# Substitutions in an antibody Fv against a Rhizobium/Agrobacterium protein

The target was a putative conserved protein from the Rhizobium/Agrobacterium group: MSSNDDLRDLVRRIYPARVEGDLESLMSFLDDDCLFRVVGNQHLAPLTDPVVGAAALRVTMQYLIDNWDMRGIDFVSIHVDGDVALIHRMGRMRFGATEYDTEIMDKMTFENGKLKECVEFIDTLQAAALLDVVKLPTRN

The starting Fv was: VH: QVQLVQSGAEVKKPGSSVKVSCKASGYDFTKYDISWVRQAPGQGLEWIGGIKPSDGKTNYNAKFQGRVTITVDKSTTTAYMELSSLRSEDTAVYFCARESIKFLVYFMDVWGQGTTVTVSS VL: DIQMTQSPSSLSASVGDRVTITCKASQSISYNLAWYQQKPGKAPKFLIYAAILRASGVPDRFSGSGSGTDFTLTISSLQPEDFATYFCQQLKKKPRTFGQGTKLEIK

Predicted structure:
Amino acid sequence: MSSNDDLRDLVRRIYPARVEGDLESLMSFLDDDCLFRVVGNQHLAPLTDPVVGAAALRVTMQYLIDNWDMRGIDFVSIHVDGDVALIHRMGRMRFGATEYDTEIMDKMTFENGKLKECVEFIDTLQAAALLDVVKLPTRN
Amino acid sequence: QVQLVQSGAEVKKPGSSVKVSCKASGYDFTKYDISWVRQAPGQGLEWIGGIKPSDGKTNYNAKFQGRVTITVDKSTTTAYMELSSLRSEDTAVYFCARESIKFLVYFMDVWGQGTTVTVSS
Amino acid sequence: DIQMTQSPSSLSASVGDRVTITCKASQSISYNLAWYQQKPGKAPKFLIYAAILRASGVPDRFSGSGSGTDFTLTISSLQPEDFATYFCQQLKKKPRTFGQGTKLEIK
């Protein structure tokens, strides 16, 4: 059973592991049956397909570390209610040759001190453009 | 049932061209890339190139650039590979394969039965 | 281009043996590796994706391990139907490249 301060501390330790690309540290926070999902519809598949279980998560997390370089993170707010944390964050990302700013909400559910579920809400139009699913008009 | 069915064997002379077809069925043709891979007798597998059916965008192995054209016909859910200026070393079995992605990792999960192309004078 | 080197090029084994086939990439490909089985006159059959995940319907005796540059396919207890040629393939970059194959023969 985690207190609100314990979950805030746990959340603040998870993101550095992702930023540093430390896969073993990142995986150590995850329950063996953890579910990870980026919110979006089938037009953003496979990015938005749910990933369940340690073996699949190891593959997916390594892909994200390698290809979605998290250059920095600023916590706008962290709200904790029971075993759920809502993390509103901003940060600089690099995808291939493109560096961009983004704003993300993560909903994390914990069980026995391990991350059991993470649902990540992203700017889906931005993601669609980065993945060449759509082309955005140029603006001055 | 996901299936890729290829056109029949071809016997060709050096300098000519061959066009192999690959008919897809049992899935949304526009959602998966099609790759072409060949295998010379007694040899390993060699990637020729691939195509995204949704927009026709192609990628070719530089070894074949300038001699290969990969196309799709979305109305018949069929991919084509045309290889020109044939030489005896182009004698091989030519496979099409569907390129899938899961957990952000690619693989070729469905293969056609292969098309034997023999180049001889 | 990323070069894939398999070893051994051929190997003889008996039914019931544990068999290990290795594949080395010339640069890191992370988990972007697949394994295929091919019998004479047939198309390759998909076995392992993402280096470590078994394709649907593939028996438990097949397992993959490794990441980065060094990968292993293991068959824990060889069956008569497993005598075939095995290929690894990287799909991190285009051109997609295959190992030269490992022919597994009955001893």

Numbering runs sequentially along each chain, and binder residues are marked VH or VL. Every structure and outcome here came from a model's prediction, not from an experiment.

The site was largely helical. In CDR-H3, VH I101 rested on target P46, VH F103 on target V51 and A56, VH L104 on target P46 and Y63, and VH V105 on target V59. VL Y31 lay against target R58, V59 and Q62, while VL A50, I52 and L53 together covered target A55 and V59. VL S30 hydrogen-bonded to target D66.

Each trial modified the parent sequence, meaning the best design up to that point.

## Trial 1: VH L104F/VL A50V

Taken together, VH L104F/VL A50V appeared to strongly disfavor predicted binding. VH L104 had touched target P46 and Y63, and VL A50 target V59, but the variant could not be placed reliably. Either larger side chain may have crowded the interface. The pair was dropped.

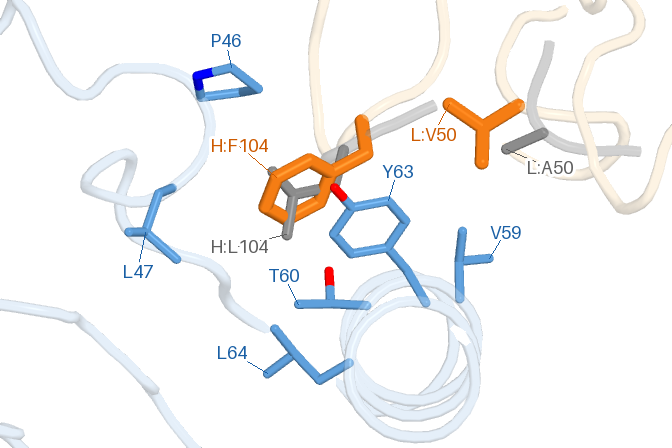
VH L104F/VL A50V is shown near target P46, V59 and Y63, with old side chains gray, new ones orange and target residues blue. The close-ups each come from a single predicted structure, whose polar contacts are dashed; some don't hold up in repeat predictions, and the text doesn't count them.

## Trial 2: VH F103P/L104F

The predicted effect of VH F103P/L104F on binding was highly unfavorable. The original residues had covered target V51, A56, P46 and Y63; their replacements had no dependable arrangement. Proline restricts the backbone and may have distorted CDR-H3, although this trial did not separate the substitutions.

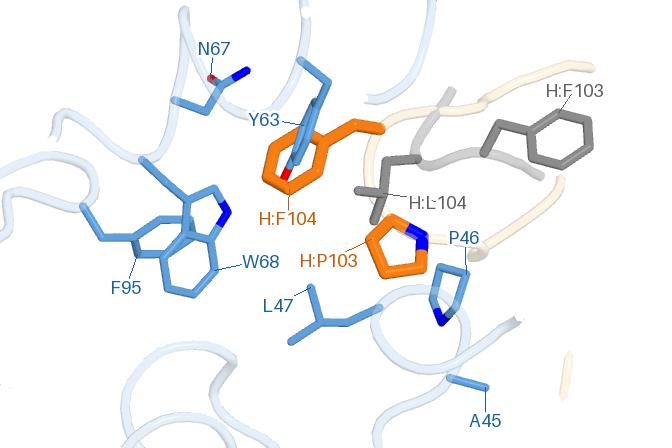
VH F103P/L104F is overlaid on the parent's pose beside target P46, L47 and Y63.

## Trial 3: VH V105L/VL I52M

Once VH V105L/VL I52M was made, the modelled interaction was severely undermined. Both original residues had met target V59, with VL I52 also reaching target A55, whereas the variant's position was uncertain. Longer side chains may fit poorly against this helical surface, but neither could be blamed individually.

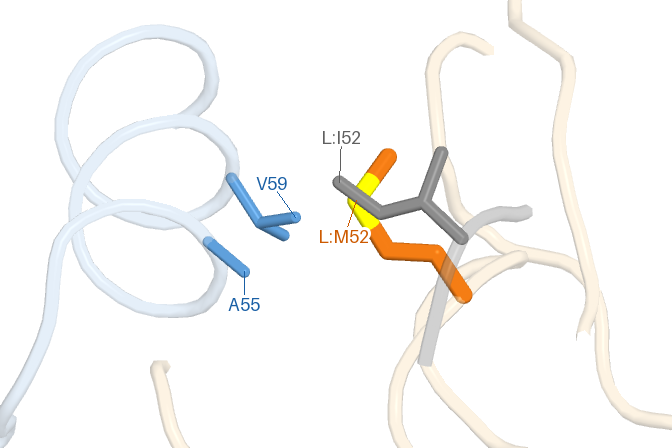
VL I52M is shown with target A55 and V59.

## Trial 4: VL Y31F

In predicted binding, VL Y31F made the binder superior to the parent sequence. Both rings lay against target R58, V59 and Q62, so the contacts did not explain the gain. Possibly phenylalanine avoided the cost of partly burying a hydroxyl group. VL Y31F was carried forward.

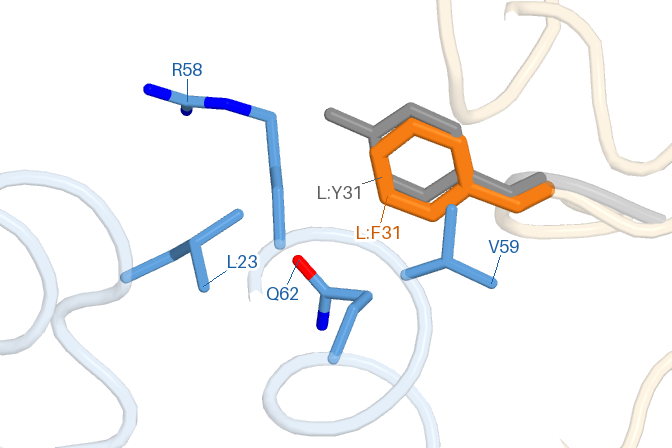
VL Y31F is shown with target R58, V59 and Q62.

## Trial 5: VH F103P

VH F103P alone produced much weaker predicted binding. The phenylalanine had rested on target V51 and A56, while proline left no trustworthy pose. This substitution was therefore damaging without VH L104F, presumably through lost nonpolar surface, a constrained loop, or both.

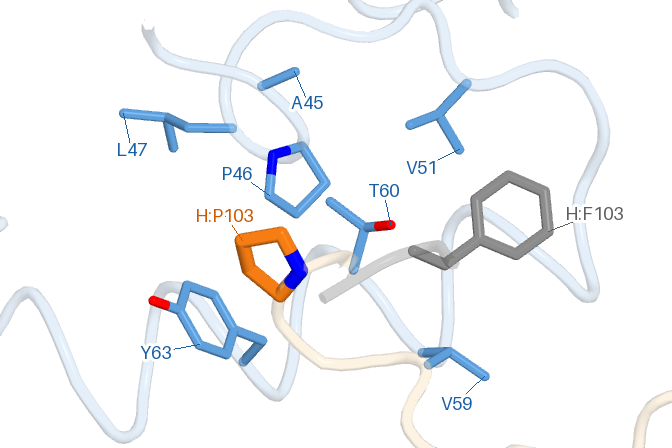
VH F103P is overlaid on the parent's pose near target V51, V59 and T60.

## Trial 6: VH L104R

The VH L104R substitution greatly reduced predicted affinity. In the parent sequence, leucine sat among target P46, L47 and Y63; with arginine, the binding geometry was unresolved. This largely nonpolar patch probably offered little compensation for burying a charge.

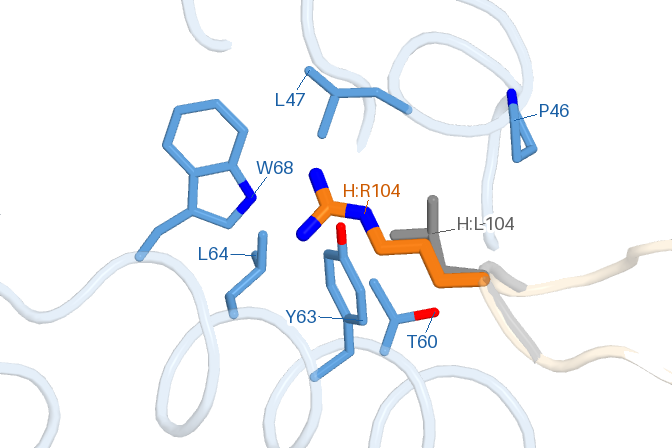
VH L104R is overlaid on the parent's pose beside target P46, L47 and Y63.

## Trial 7: VH V105T

Taken on its own, VH V105T appeared to disfavor binding in the model. Valine only grazed target V59 in this parent sequence, as did threonine, so the contacts gave no clear reason. The two are similar in shape, which suggests that the added polarity was unwelcome.

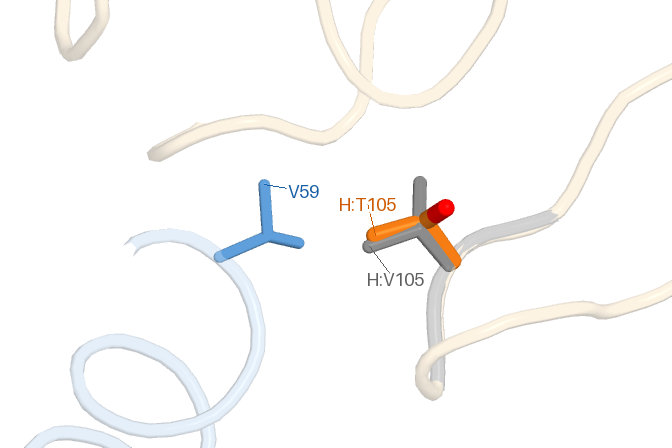
VH V105T is shown with target V59.

## Trial 8: VH I101D

For VH I101D, the computed effect on binding was strongly unfavorable. Isoleucine had leaned on target P46, but the aspartate variant could not be positioned with confidence. A carboxylate is costly to remove from water and probably made a poor partner for the nonpolar proline ring.

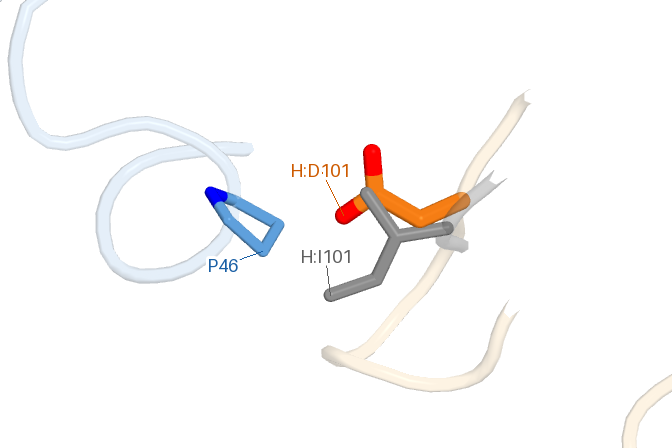
VH I101D is shown with target P46.

## Trial 9: VH F103T/VL S30H

With VH F103T/VL S30H in place, the predicted interaction was greatly weakened. VH F103 had covered target V51 and A56, and VL S30 had hydrogen-bonded to target D66. No reliable complex emerged for the variant, so lost packing and a disrupted hydrogen bond both remained possible causes.

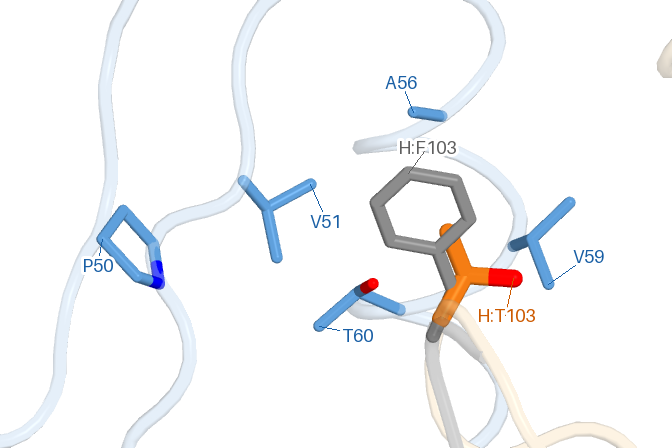
VH F103T is shown with target V51, A56 and V59.

## Trial 10: VH F103L/L104F

VH F103L/L104F was predicted to make the binder far superior to the parent sequence. VH L103 kept target V51 and A56 and added V59, while VH F104 retained target P46, L47 and Y63. Moving the ring along by one position may have improved the nonpolar fit, though neither substitution earned the credit alone.

The result also suggested that the effect of VH L104F depended on its companions, or that they caused the losses in trials 1 and 2. Both substitutions were carried forward.

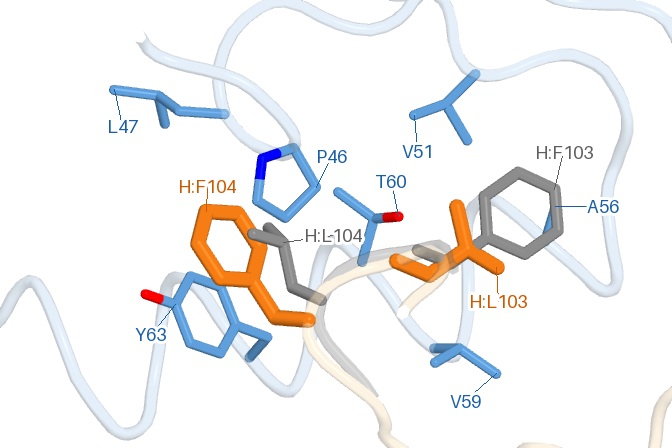
VH F103L/L104F is shown with target P46, L47, V51, A56, V59 and Y63.

## Trial 11: VH I101V/VL F31H

What VH I101V/VL F31H produced was weaker predicted binding. The shorter VH V101 lost steady contact with target P46, and VL H31 kept target V59 and Q62 but lost R58. Reduced packing at either position could have accounted for the decline, and the pair was not kept.

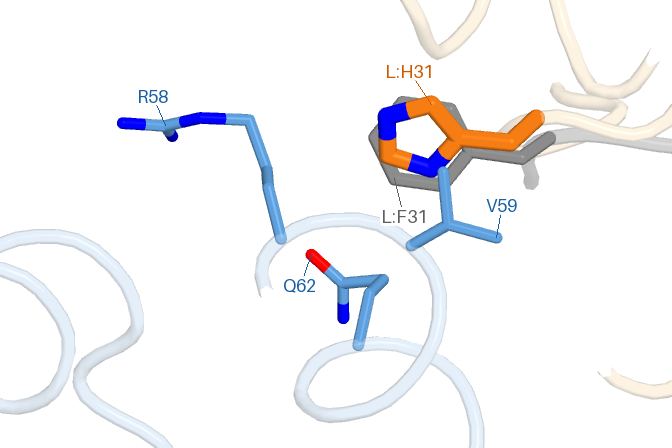
VL F31H is shown with target R58, V59 and Q62.

## Trial 12: VH I101L/F104W

The VH I101L/F104W pair enhanced predicted affinity. VH L101 stayed on target P46. VH W104 kept target P46, L47 and Y63 and extended to W68 and L131, although VH L103 lost its contact with target V59. The larger indole plausibly filled more of the hydrophobic patch, but its contribution was not isolated. Both substitutions entered the parent sequence.

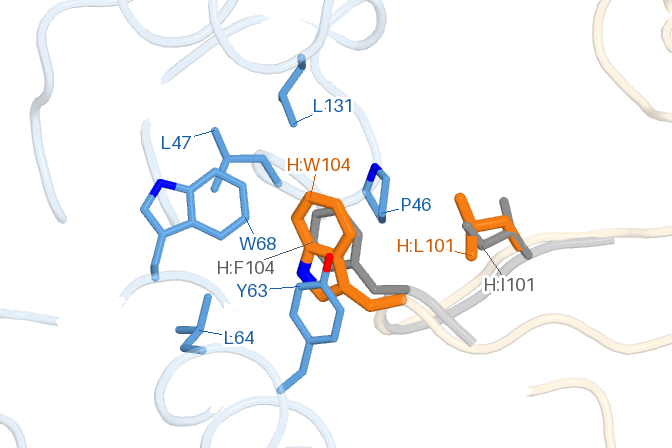
VH I101L/F104W is shown with target P46, L47, Y63, W68 and L131.

## Trial 13: VH W104G/VL F31Y

Together, VH W104G/VL F31Y appeared to sharply disfavor modelled binding. Glycine only brushed target P46 and Y63, giving up L47, W68 and L131, while VL Y31 kept target R58, V59 and Q62. Removing the indole probably left a gap, but the pair also reversed the favorable substitution of trial 4, so both may have contributed.

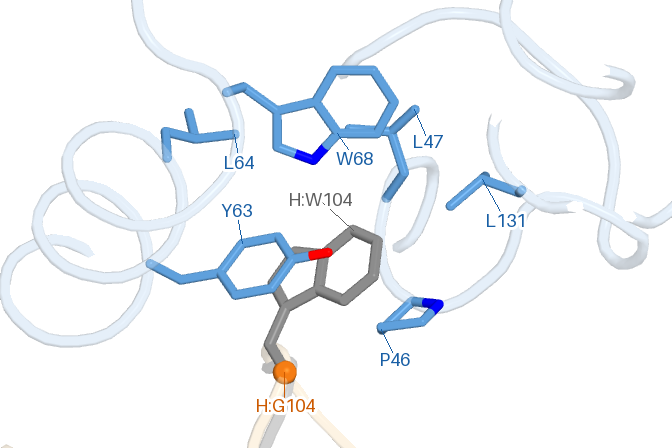
VH W104G is shown with target P46, L47, Y63, W68 and L131.

## Trial 14: VL S30F/I52V

The expected effect of VL S30F/I52V on binding was very unfavorable. VL S30 had only skimmed target Q62 and D66 in this parent sequence, and phenylalanine kept just a faint contact with D66. At VL 52, packing against target A55 and V59 became marginal. A bulky ring near polar residues or the shortened side chain could have been responsible, and neither was retained.

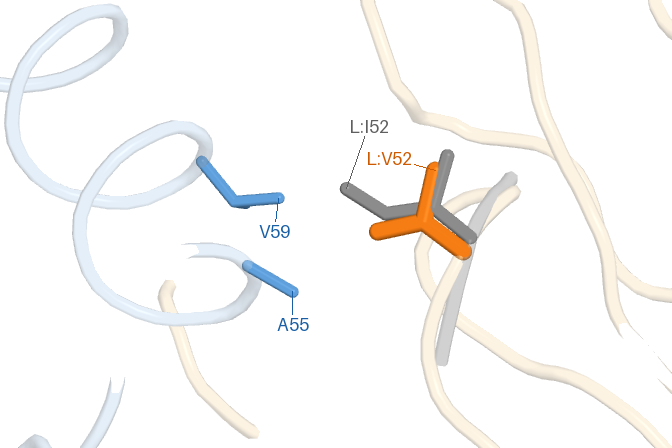
VL I52V is shown with target A55 and V59.

## The final design: VH I101L/F103L/L104W and VL Y31F

The best design came from trial 12, and its predicted binding was far better than that of the starting Fv, with a confidently modelled interface.

Its sequence was: VH: QVQLVQSGAEVKKPGSSVKVSCKASGYDFTKYDISWVRQAPGQGLEWIGGIKPSDGKTNYNAKFQGRVTITVDKSTTTAYMELSSLRSEDTAVYFCARESLKLWVYFMDVWGQGTTVTVSS VL: DIQMTQSPSSLSASVGDRVTITCKASQSISFNLAWYQQKPGKAPKFLIYAAILRASGVPDRFSGSGSGTDFTLTISSLQPEDFATYFCQQLKKKPRTFGQGTKLEIK

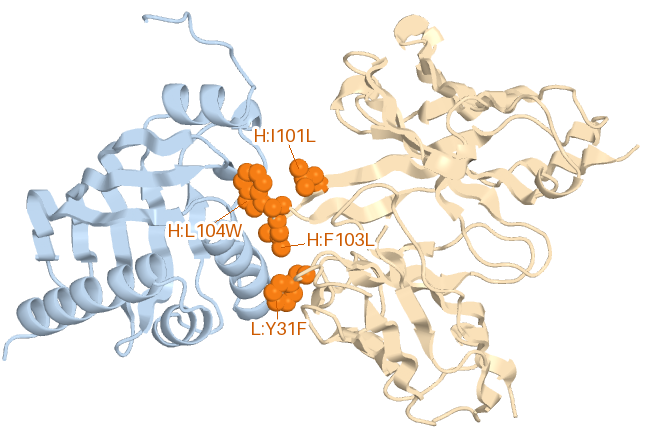
The whole final complex is shown with the target pale blue, the binder pale orange and side chains that differ from the start as orange spheres.

## What this target wants from a binder

The predictions favored a nonpolar CDR-H3 with carefully distributed bulk. The best combination placed leucine at VH 101 against target P46, leucine at VH 103 against target V51 and A56, and tryptophan at VH 104 across target P46, L47, Y63, W68 and L131. At VH 105, valine was preferred to threonine.

On VL, they favored phenylalanine over tyrosine at position 31, against target R58, V59 and Q62. VL A50, I52 and L53 supplied aliphatic cover for target A55, A56 and V59, although VL L53 was never varied.

The predictions argued most clearly against aspartate at VH 101, proline at VH 103 and arginine at VH 104. Shrinking VH 101, VH 104 or VL 52, or enlarging VH 105, VL 30 or VL 50, also fared poorly, but those warnings rested on paired substitutions and were less certain.